Student: How does an antibody grip a surface where charged and polar groups lie among aromatic and aliphatic ones? That is the problem posed by the LytTR-type domain of LytR from Streptococcus agalactiae.

The target is: LTLTLSDRSVVVKMQDIVAASVEDGELTVSTVQKTYTIRKTLNWFKSRAVAPYFLQIHRNTVINLEMIEEIQPWFNHTLLLIMSNGEKFPVGRSYLKDLNEHLTM

The starting Fv is: VH: EVQLVQSGAEVKKPGASVKVSCKASGYDFLDSLMHWVRQAPGQGLEWIGYILPLYLRPTYRRKFQGRVTMTADTSTSTVYMELSSLRSEDTAVYYCARGLEPGNATAIGYWGQGTLVTVSS VL: DVQVTQSPSSLSASVGDRVTITCRSSQSHQYPNYKNNLSWYLHKPGKAPQLLIYEVSNRASGVPDRFSGSGSGTDFTLTISSLQPEDFATYYCQQTFRGLFTFGQGTKVEIK

Here is the predicted structure of the unmutated complex.
């Protein structure tokens, strides 16, 4: 996966990606070492980073299933994922069933 | 205001099973993990496992896999731990314990009073 | 499975002493930004355990400021800056790794 930054392009291996999330029109792609912010959408990420270990867990967030470190309860009967790089992502209510099905496999 | 109230002491023979209950109050039962931890006489604390009540999903330490069953009744906010094929070394005080808070359930913030289980012939 | 080893197994100290207990984990997380989930507990005979420190250095609510935690990687320390009579207890560290919980073997603190 090639990310085009304002001053350079970076090649990131998809298997090293922990998560991709969008906030205020900017996509943050995180690895265990670094984060990268680009002006792209979550749909752009999903169309480029096609791999079986990526799962959307929130309207604005895709995570790498193989890099889930812990699964904890969150507020209002939802879940919090703690990723291998220490990042924390709430699971959206409508994504809980799909996530749970992937975790039982 | 969080309270965890456990069932009373048990005396069992080797080979039997014991089921300890833990009734929770003062918080949203589905928003926390419930751990079980034991301490045998003269020994340290030993984590047994936890249950995630939201999905009735237990996780056990490998040592106890196959002998322990954790369940929850969401209508009564009660967690149960059943330990089968009891041996004398299973004699211990058994604690239920709740994770500290949402997003920080890996710290154990609230403890029940403990239940003494004695296994003797 | 992660092993967690405390040192010393026991110690004797006087009221007012600075006490240091160490905790060593067999496993360090390979990723540099991962925060270790390391906690410290106090346990007195006949009472339930009490959380003192979580996430290495955060004091739990109601815990006196004489208790502090520090460390990184595989090496962690609980410090009691000025030992009080009520601090006579057994102390446990506890680590979480990949959803599994492991307690250290405990450190008994006896007041002379």
């Amino acid at each position: 996966l090639t990310l085009t930054l304002s001053d350079r392009s970076v090649v990131v291996k998809m298997q090293d990606i922990v998560a991709a999330s969008v906030e205020d029109g900017e996509l943050t792609v995180s690895t265990v070492q670094k984060t990268y912010t680009i002006r792209k959408t979550l749909n752009w990420f999903k169309s480029r980073a096609v791999a079986p270990y990526f799962l959307q867990i929130h309207r604005n967030t895709v995570i790498n299933l193989e890099m889930i470190e812990e699964i904890q309860p969150w507020f209002n009967h939802t879940l919090l994922l703690i990723m291998s790089n220490g990042e924390k992502f709430p699971v959206g209510r409508s994504y809980l069933k799909d996530l749970n099905e992937h975790l039982t496999m | 205001e969080v309270q965890l109230v456990q069932s009373g002491a048990e005396v069992k023979k080797p080979g039997a099973s014991v089921k300890v209950s833990c009734k929770a109050s003062g918080y949203d039962f589905l928003d926390s993990l419930m751990h079980w931890v034991r301490q045998a006489p003269g020994q340290g604390l030993e984590w047994i496992g936890y249950i995630l009540p939201l999905y009735l999903r237990p996780t056990y330490r490998r040592k106890f896999q196959g002998r322990v069953t954790m369940t929850a009744d969401t209508s009564t906010s009660t967690v149960y731990m059943e330990l089968s094929s009891l041996r004398s070394e299973d004699t211990a005080v058994y604690y239920c314990a709740r994770g500290l808070e949402p997003g920080n359930a890996t710290a154990i913030g609230y403890w029940g009073q403990g239940t003494l289980v004695t296994v003797s012939s | 499975d992660v092993q967690v080893t405390q040192s010393p197994s026991s110690l004797s100290a006087s009221v007012g002493d600075r006490v240091t207990i160490t905790c060593r984990s067999s496993q360090s997380h390979q990723y540099p930004n991962y925060k270790n989930n390391l906690s410290w507990y106090l346990h007195k005979p006949g009472k339930a355990p009490q959380l003192l420190i979580y996430e290495v250095s955060n004091r739990a609510s109601g815990v006196p400021d004489r208790f502090s935690g520090s460390g990184s990687g595989t090496d962690f320390t609980l410090t009691i800056s000025s030992l009080q009579p009520e601090d006579f207890a057994t102390y446990y560290c506890q680590q979480t790794f990949r959803g599994l919980f492991t307690f250290g073997q405990g450190t008994k603190v006896e007041i002379k």

Tutor: It has to cover nonpolar patches while finding partners for the polar groups it buries. Every structure and binding effect here is computed, not measured. Numbering is sequential along each chain, and each step changes the parent, the best design so far.

Student: True or false: VL N33->Y would outperform the parent.

Tutor: False, it is predicted to underperform. This CDR-L1 asparagine has no steady target contact, and the tyrosine variant cannot be placed reliably, so contacts offer no explanation.

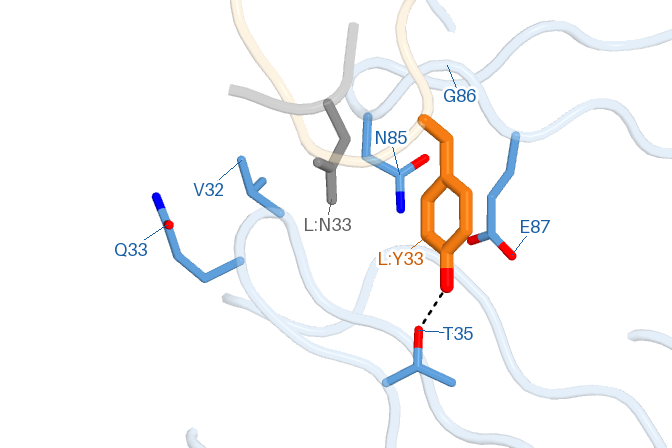
VL N33->Y is shown with the old side chain gray, the new one orange and target residues, including V32, N85 and G86, blue. Dashes in these pictures mark polar contacts in a single prediction; the text counts only contacts that most of the models share.

Student: What happens to binding with VH P102->H + VL Y31->V + VL N33->M?

Tutor: Predicted binding deteriorates sharply. In the parent, VH P102 in CDR-H3 rests against target W74 and F75, and VL Y31 against target V32 and S84. Disturbing either patch could hurt, but the new pose is uncertain and no change is isolated.

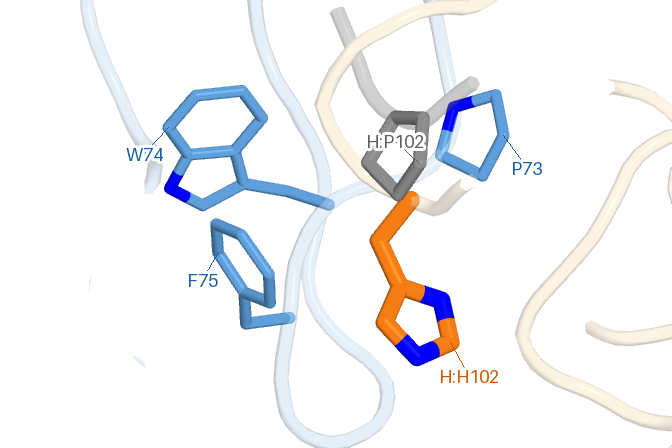
VH P102->H is shown with target P73, W74 and F75.

Student: I only have budget for improvements. Does VH R57->L + VH P102->R + VH T106->K qualify?

Tutor: It doesn't; computed binding falls steeply. VH R57 only grazes target N100, L103 and T104, as VH T106 does target E70 and Q72. No dependable pose emerges. Replacing the proline is again a suspect, though its companions may share the blame.

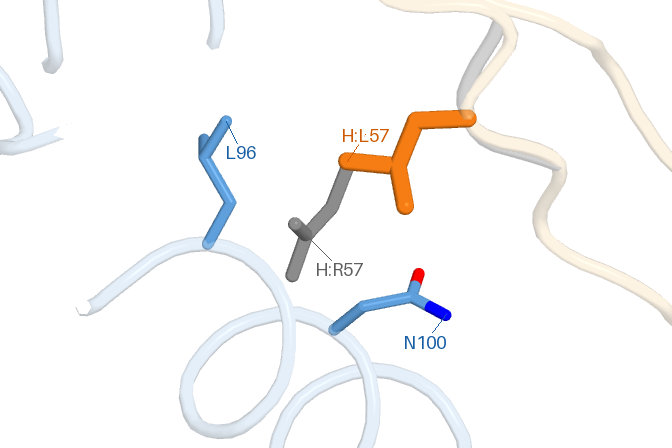
VH R57->L is shown near target L96 and N100, with the old binder laid onto the new pose.

Student: Tell me if VL K35->E compromises binding.

Tutor: No, predicted binding is intact, at about the parent's level. The lysine has no lasting partner, whereas glutamate forms a salt bridge with target K88. Hydrogen bonds to target N76 and Q72 disappear elsewhere, perhaps offsetting it.

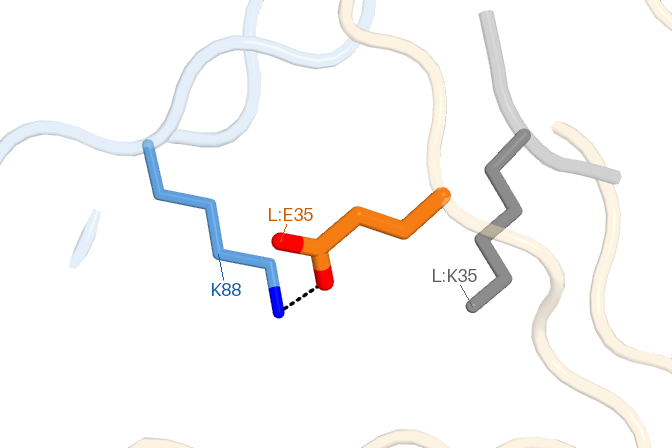
VL K35->E is shown with target K88.

Student: Would ordering VH T106->A give me a better binder?

Tutor: No, an equivalent one is expected. Both residues merely brush target E70 and Q72, suggesting that the threonine hydroxyl contributes little.

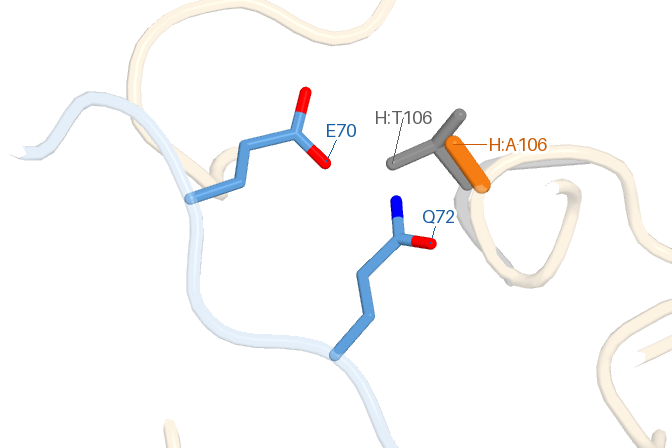
VH T106->A is shown with target E70 and Q72.

Student: True or false: VH Y55->S would beat the parent.

Tutor: False, it is predicted to underperform badly. This CDR-H2 tyrosine lies against target L79 and N100. Serine is probably too small and polar to cover that surface, though the variant's pose is unresolved.

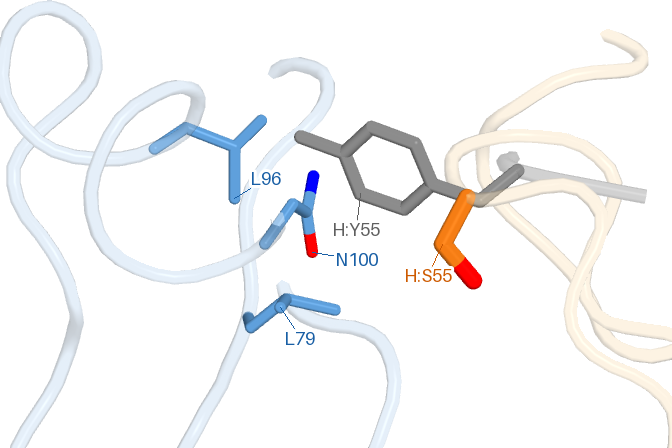
VH Y55->S is shown with target L79, L96 and N100.

Student: What happens with VL N33->D?

Tutor: Modelled binding stays level. Neither residue holds a target contact, so the added charge seems to find no partner. The starting design is still the parent.

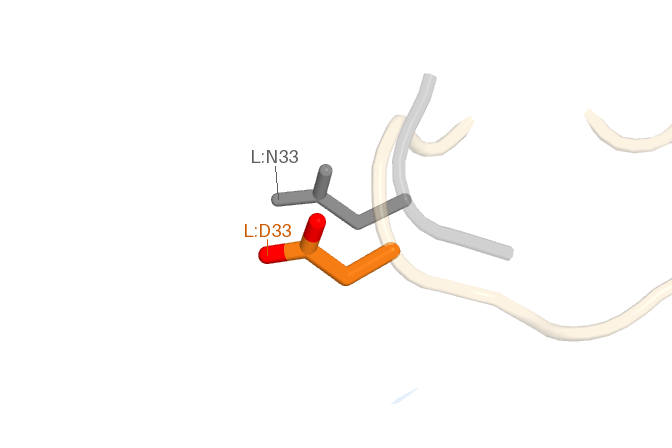
VL N33->D is shown with the old binder laid onto the new pose.

Student: Does VH L33->W + VH R57->H earn a place in my budget?

Tutor: It doesn't; predicted binding is flat. Tryptophan keeps leucine's contact with target P73 and adds Q72, while histidine settles against target M105. However, VH A105 loses its hold on target Q72, so the gains may amount to an exchange.

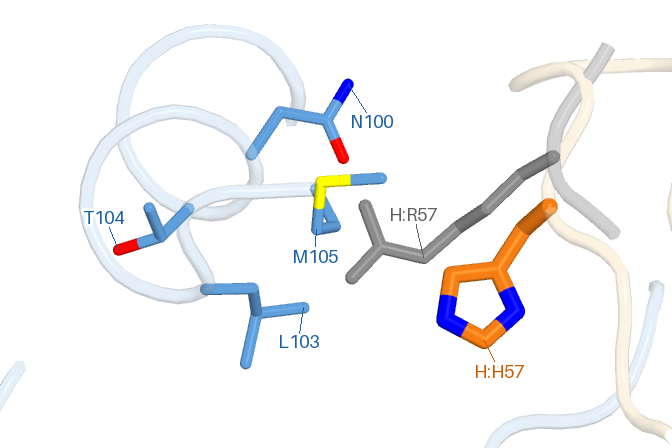
VH R57->H is shown with target N100, L103, T104 and M105.

Student: Tell me if VH Y55->L compromises binding.

Tutor: It doesn't; it strengthens predicted binding, and this becomes the parent. Leucine keeps the contacts with target L79 and N100, and VH L52 now reaches target L79 too, although VH D31 loses a hydrogen bond to target N76. Taken with serine's result, this suggests a need for nonpolar bulk, with the ring and hydroxyl dispensable.

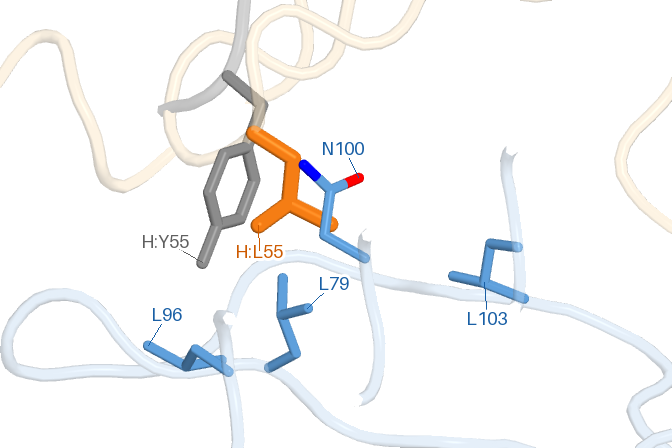
VH Y55->L is shown with target L79, L96, N100 and L103.

Student: Would ordering VH S32->Y + VH L54->W + VH A105->I get me a better binder?

Tutor: No, a far worse one is predicted. VH L54 nestles among target H77, T78, L79 and L96, VH A105 meets target Q72, and VH S32 skims target P73. Every replacement is larger, so crowding is plausible, but there is no trustworthy pose to confirm it.

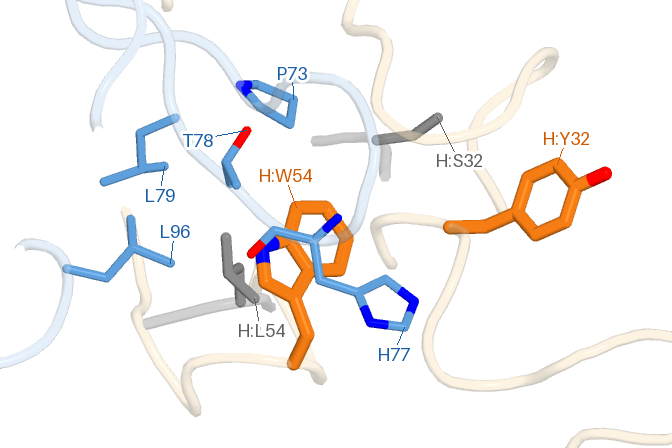
VH L54->W + VH S32->Y is shown with target P73, H77, T78, L79 and L96.

Student: True or false: VH S32->Y + VL G99->E would outperform the parent.

Tutor: False, the two are predicted to tie. Tyrosine, like serine, hardly reaches target P73. In CDR-L3, glutamate turns glycine's glancing contact into packing against target E70 and a hydrogen bond to the target I71 backbone, without evident benefit. Since the tyrosine is tolerated here, the previous step's other changes look more suspect.

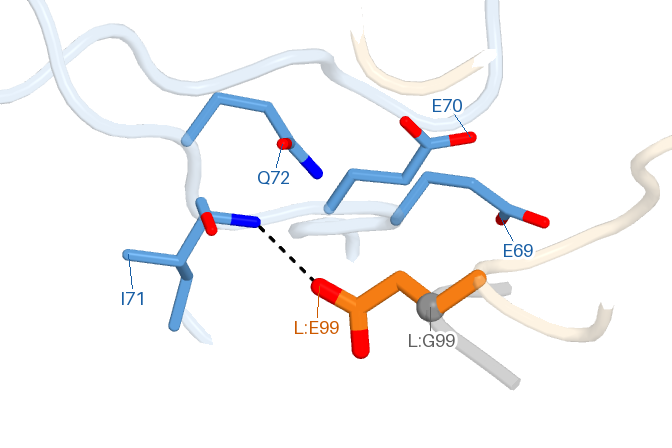
VL G99->E is shown with target E69, E70, I71 and Q72.

Student: What happens with VH L52->M + VH G103->F + VL N37->K?

Tutor: Binding is expected to stay level. Methionine keeps target L79 and trades P73 for I71 and Q72. Lysine forms a salt bridge with target E70, which asparagine only grazes. Phenylalanine covers target W74 and F75, but VH P102 lets go of both, so one contact may simply replace another.

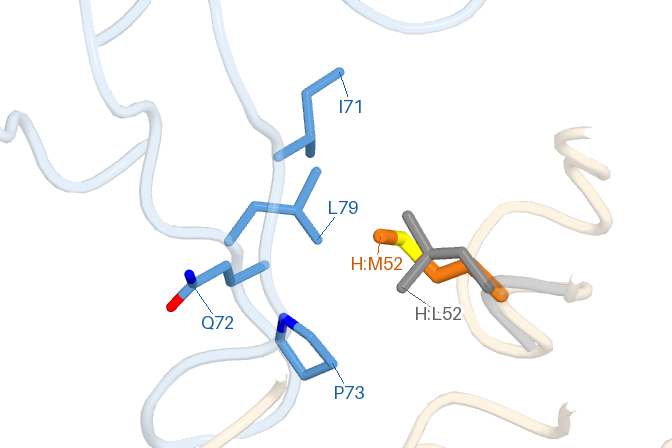
VH L52->M is shown with target I71, Q72, P73 and L79.

Student: Does VH D31->M qualify for my budget?

Tutor: It doesn't; computed binding is flat. This CDR-H1 aspartate hydrogen-bonds to the target H77 backbone. Methionine instead leans on target F75 and H77, apparently a fair trade.

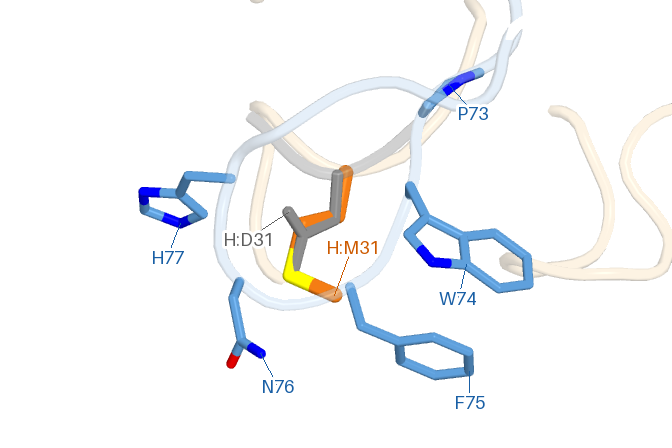
VH D31->M is shown with target F75, N76 and H77.

Student: Tell me if VH T106->H + VL P32->S + VL N33->Y compromises binding.

Tutor: It doesn't; predicted binding strengthens, and all three changes carry forward. Histidine reaches farther than threonine, hydrogen-bonding to target E70 and Q72 and resting against E70. Tyrosine exchanges asparagine's contact with target G86 in this parent for packing against target I82 and a hydrogen bond to Q72. VL position 32 has no steady contact either way.

The same tyrosine alone lowers predicted binding in the starting design, so its effect seems to depend on its surroundings, and no single change gets the credit.

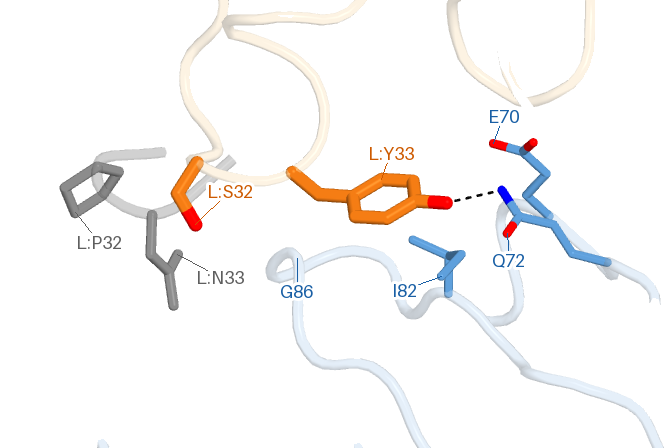
VL N33->Y + VL P32->S is shown with target E70, Q72, I82 and G86, the old binder laid onto the new pose.

Student: Would ordering VH P53->L + VL H29->F give me a better binder?

Tutor: Yes, a better one is predicted, and it becomes the parent. Neither position steadily touches the target, before or after. Elsewhere, VH D31 regains its hydrogen bond to the target N76 backbone and presses against H77, while VL Y34 settles onto target E70. An indirect effect on loop shape is plausible, from either change or both.

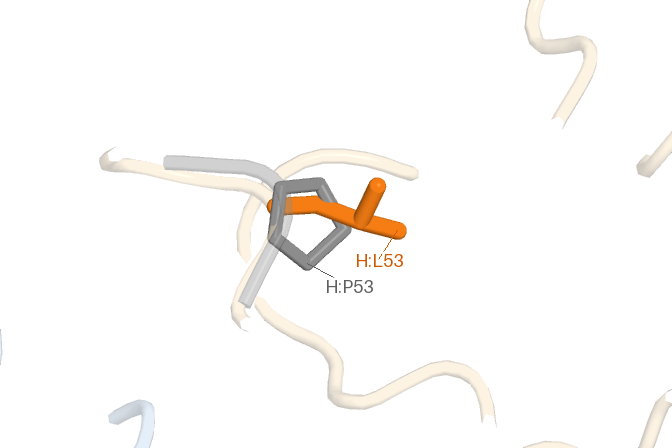
VH P53->L is shown, with no target residue close enough to draw.

Student: True or false: VH D31->T would beat the parent.

Tutor: False, it is predicted to underperform. Threonine still touches target H77 but loses aspartate's hydrogen bonds to the N76 and H77 backbone, and VH L30 and VH L54 lose target H77 too. Methionine, in an earlier parent, also gives up hydrogen bonding but reaches target F75; threonine may be too short to compensate that way.

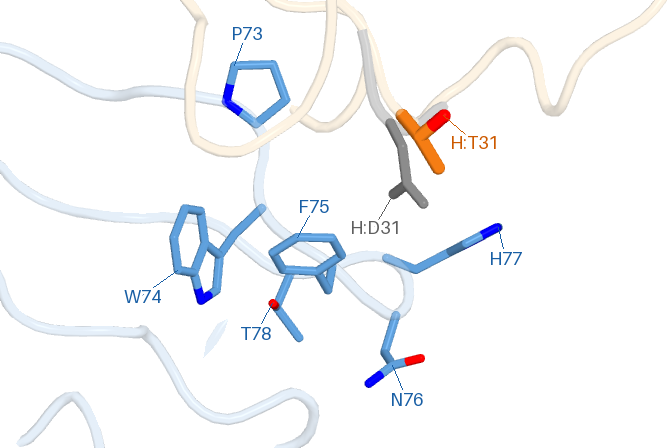
VH D31->T is shown with target F75, N76, H77 and T78.

Student: What happens with VH A105->P + VH H106->N?

Tutor: Modelled binding deteriorates, so the parent stays. Proline keeps alanine's contact with target Q72, but asparagine only skims target E70 and Q72, giving up histidine's hydrogen bond and packing at E70. That loss is a plausible cause, although proline could also constrain CDR-H3, and VH R57 loses its hydrogen bond to the target L103 backbone.

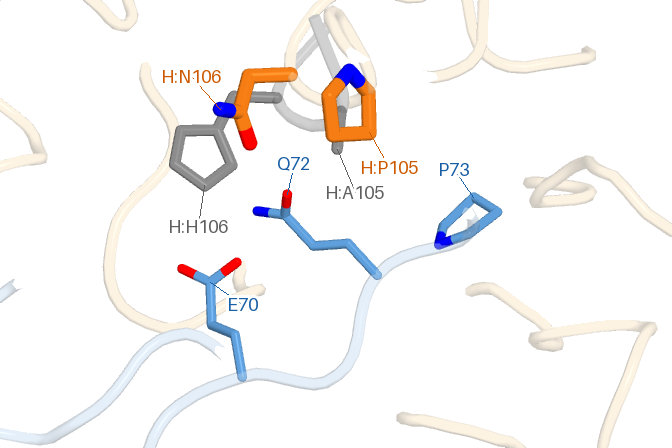
VH H106->N + VH A105->P is shown with target E70, Q72 and P73.

Student: Which design is best overall?

Tutor: The one carrying VH P53->L + VH Y55->L + VH T106->H + VL H29->F + VL P32->S + VL N33->Y. It is predicted to bind far better than the start, with a confidently modelled interface.

Its sequence is: VH: EVQLVQSGAEVKKPGASVKVSCKASGYDFLDSLMHWVRQAPGQGLEWIGYILLLLLRPTYRRKFQGRVTMTADTSTSTVYMELSSLRSEDTAVYYCARGLEPGNAHAIGYWGQGTLVTVSS VL: DVQVTQSPSSLSASVGDRVTITCRSSQSFQYSYYKNNLSWYLHKPGKAPQLLIYEVSNRASGVPDRFSGSGSGTDFTLTISSLQPEDFATYYCQQTFRGLFTFGQGTKVEIK

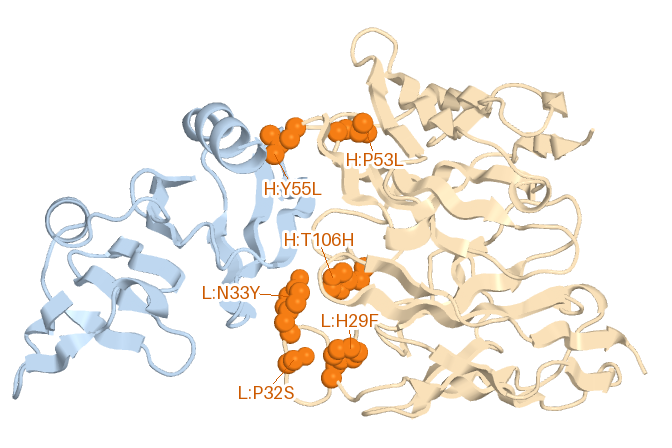
The whole final complex is shown with the target pale blue, the binder pale orange and side chains that differ from the start as orange spheres.

Student: So what does this target want from a binder?

Tutor: The predictions favor leucine-sized nonpolar side chains at VH 52, 54 and 55 around target L79, and cover for target W74 and F75, which VH P102 supplies. At the target's N76 and H77 loop, they favor VH D31 for backbone hydrogen bonds, with methionine a tolerated alternative in an earlier parent. Along the strand bearing target E70 and Q72, they favor rings that both pack and hydrogen-bond: VH H106, VL Y33 and VL Y34. The first two are supported only as a set with VL S32, while VH L53 and VL F29, as a pair, seem to help indirectly.

They argue against serine at VH 55, threonine at VH 31 and VL Y33 on its own, and against the combinations that replace VH P102, enlarge VH 54 and 105 together, or pair VH P105 with VH N106. An added salt bridge to target K88 or E70 comes with no predicted gain here, so weigh each new contact against those lost elsewhere.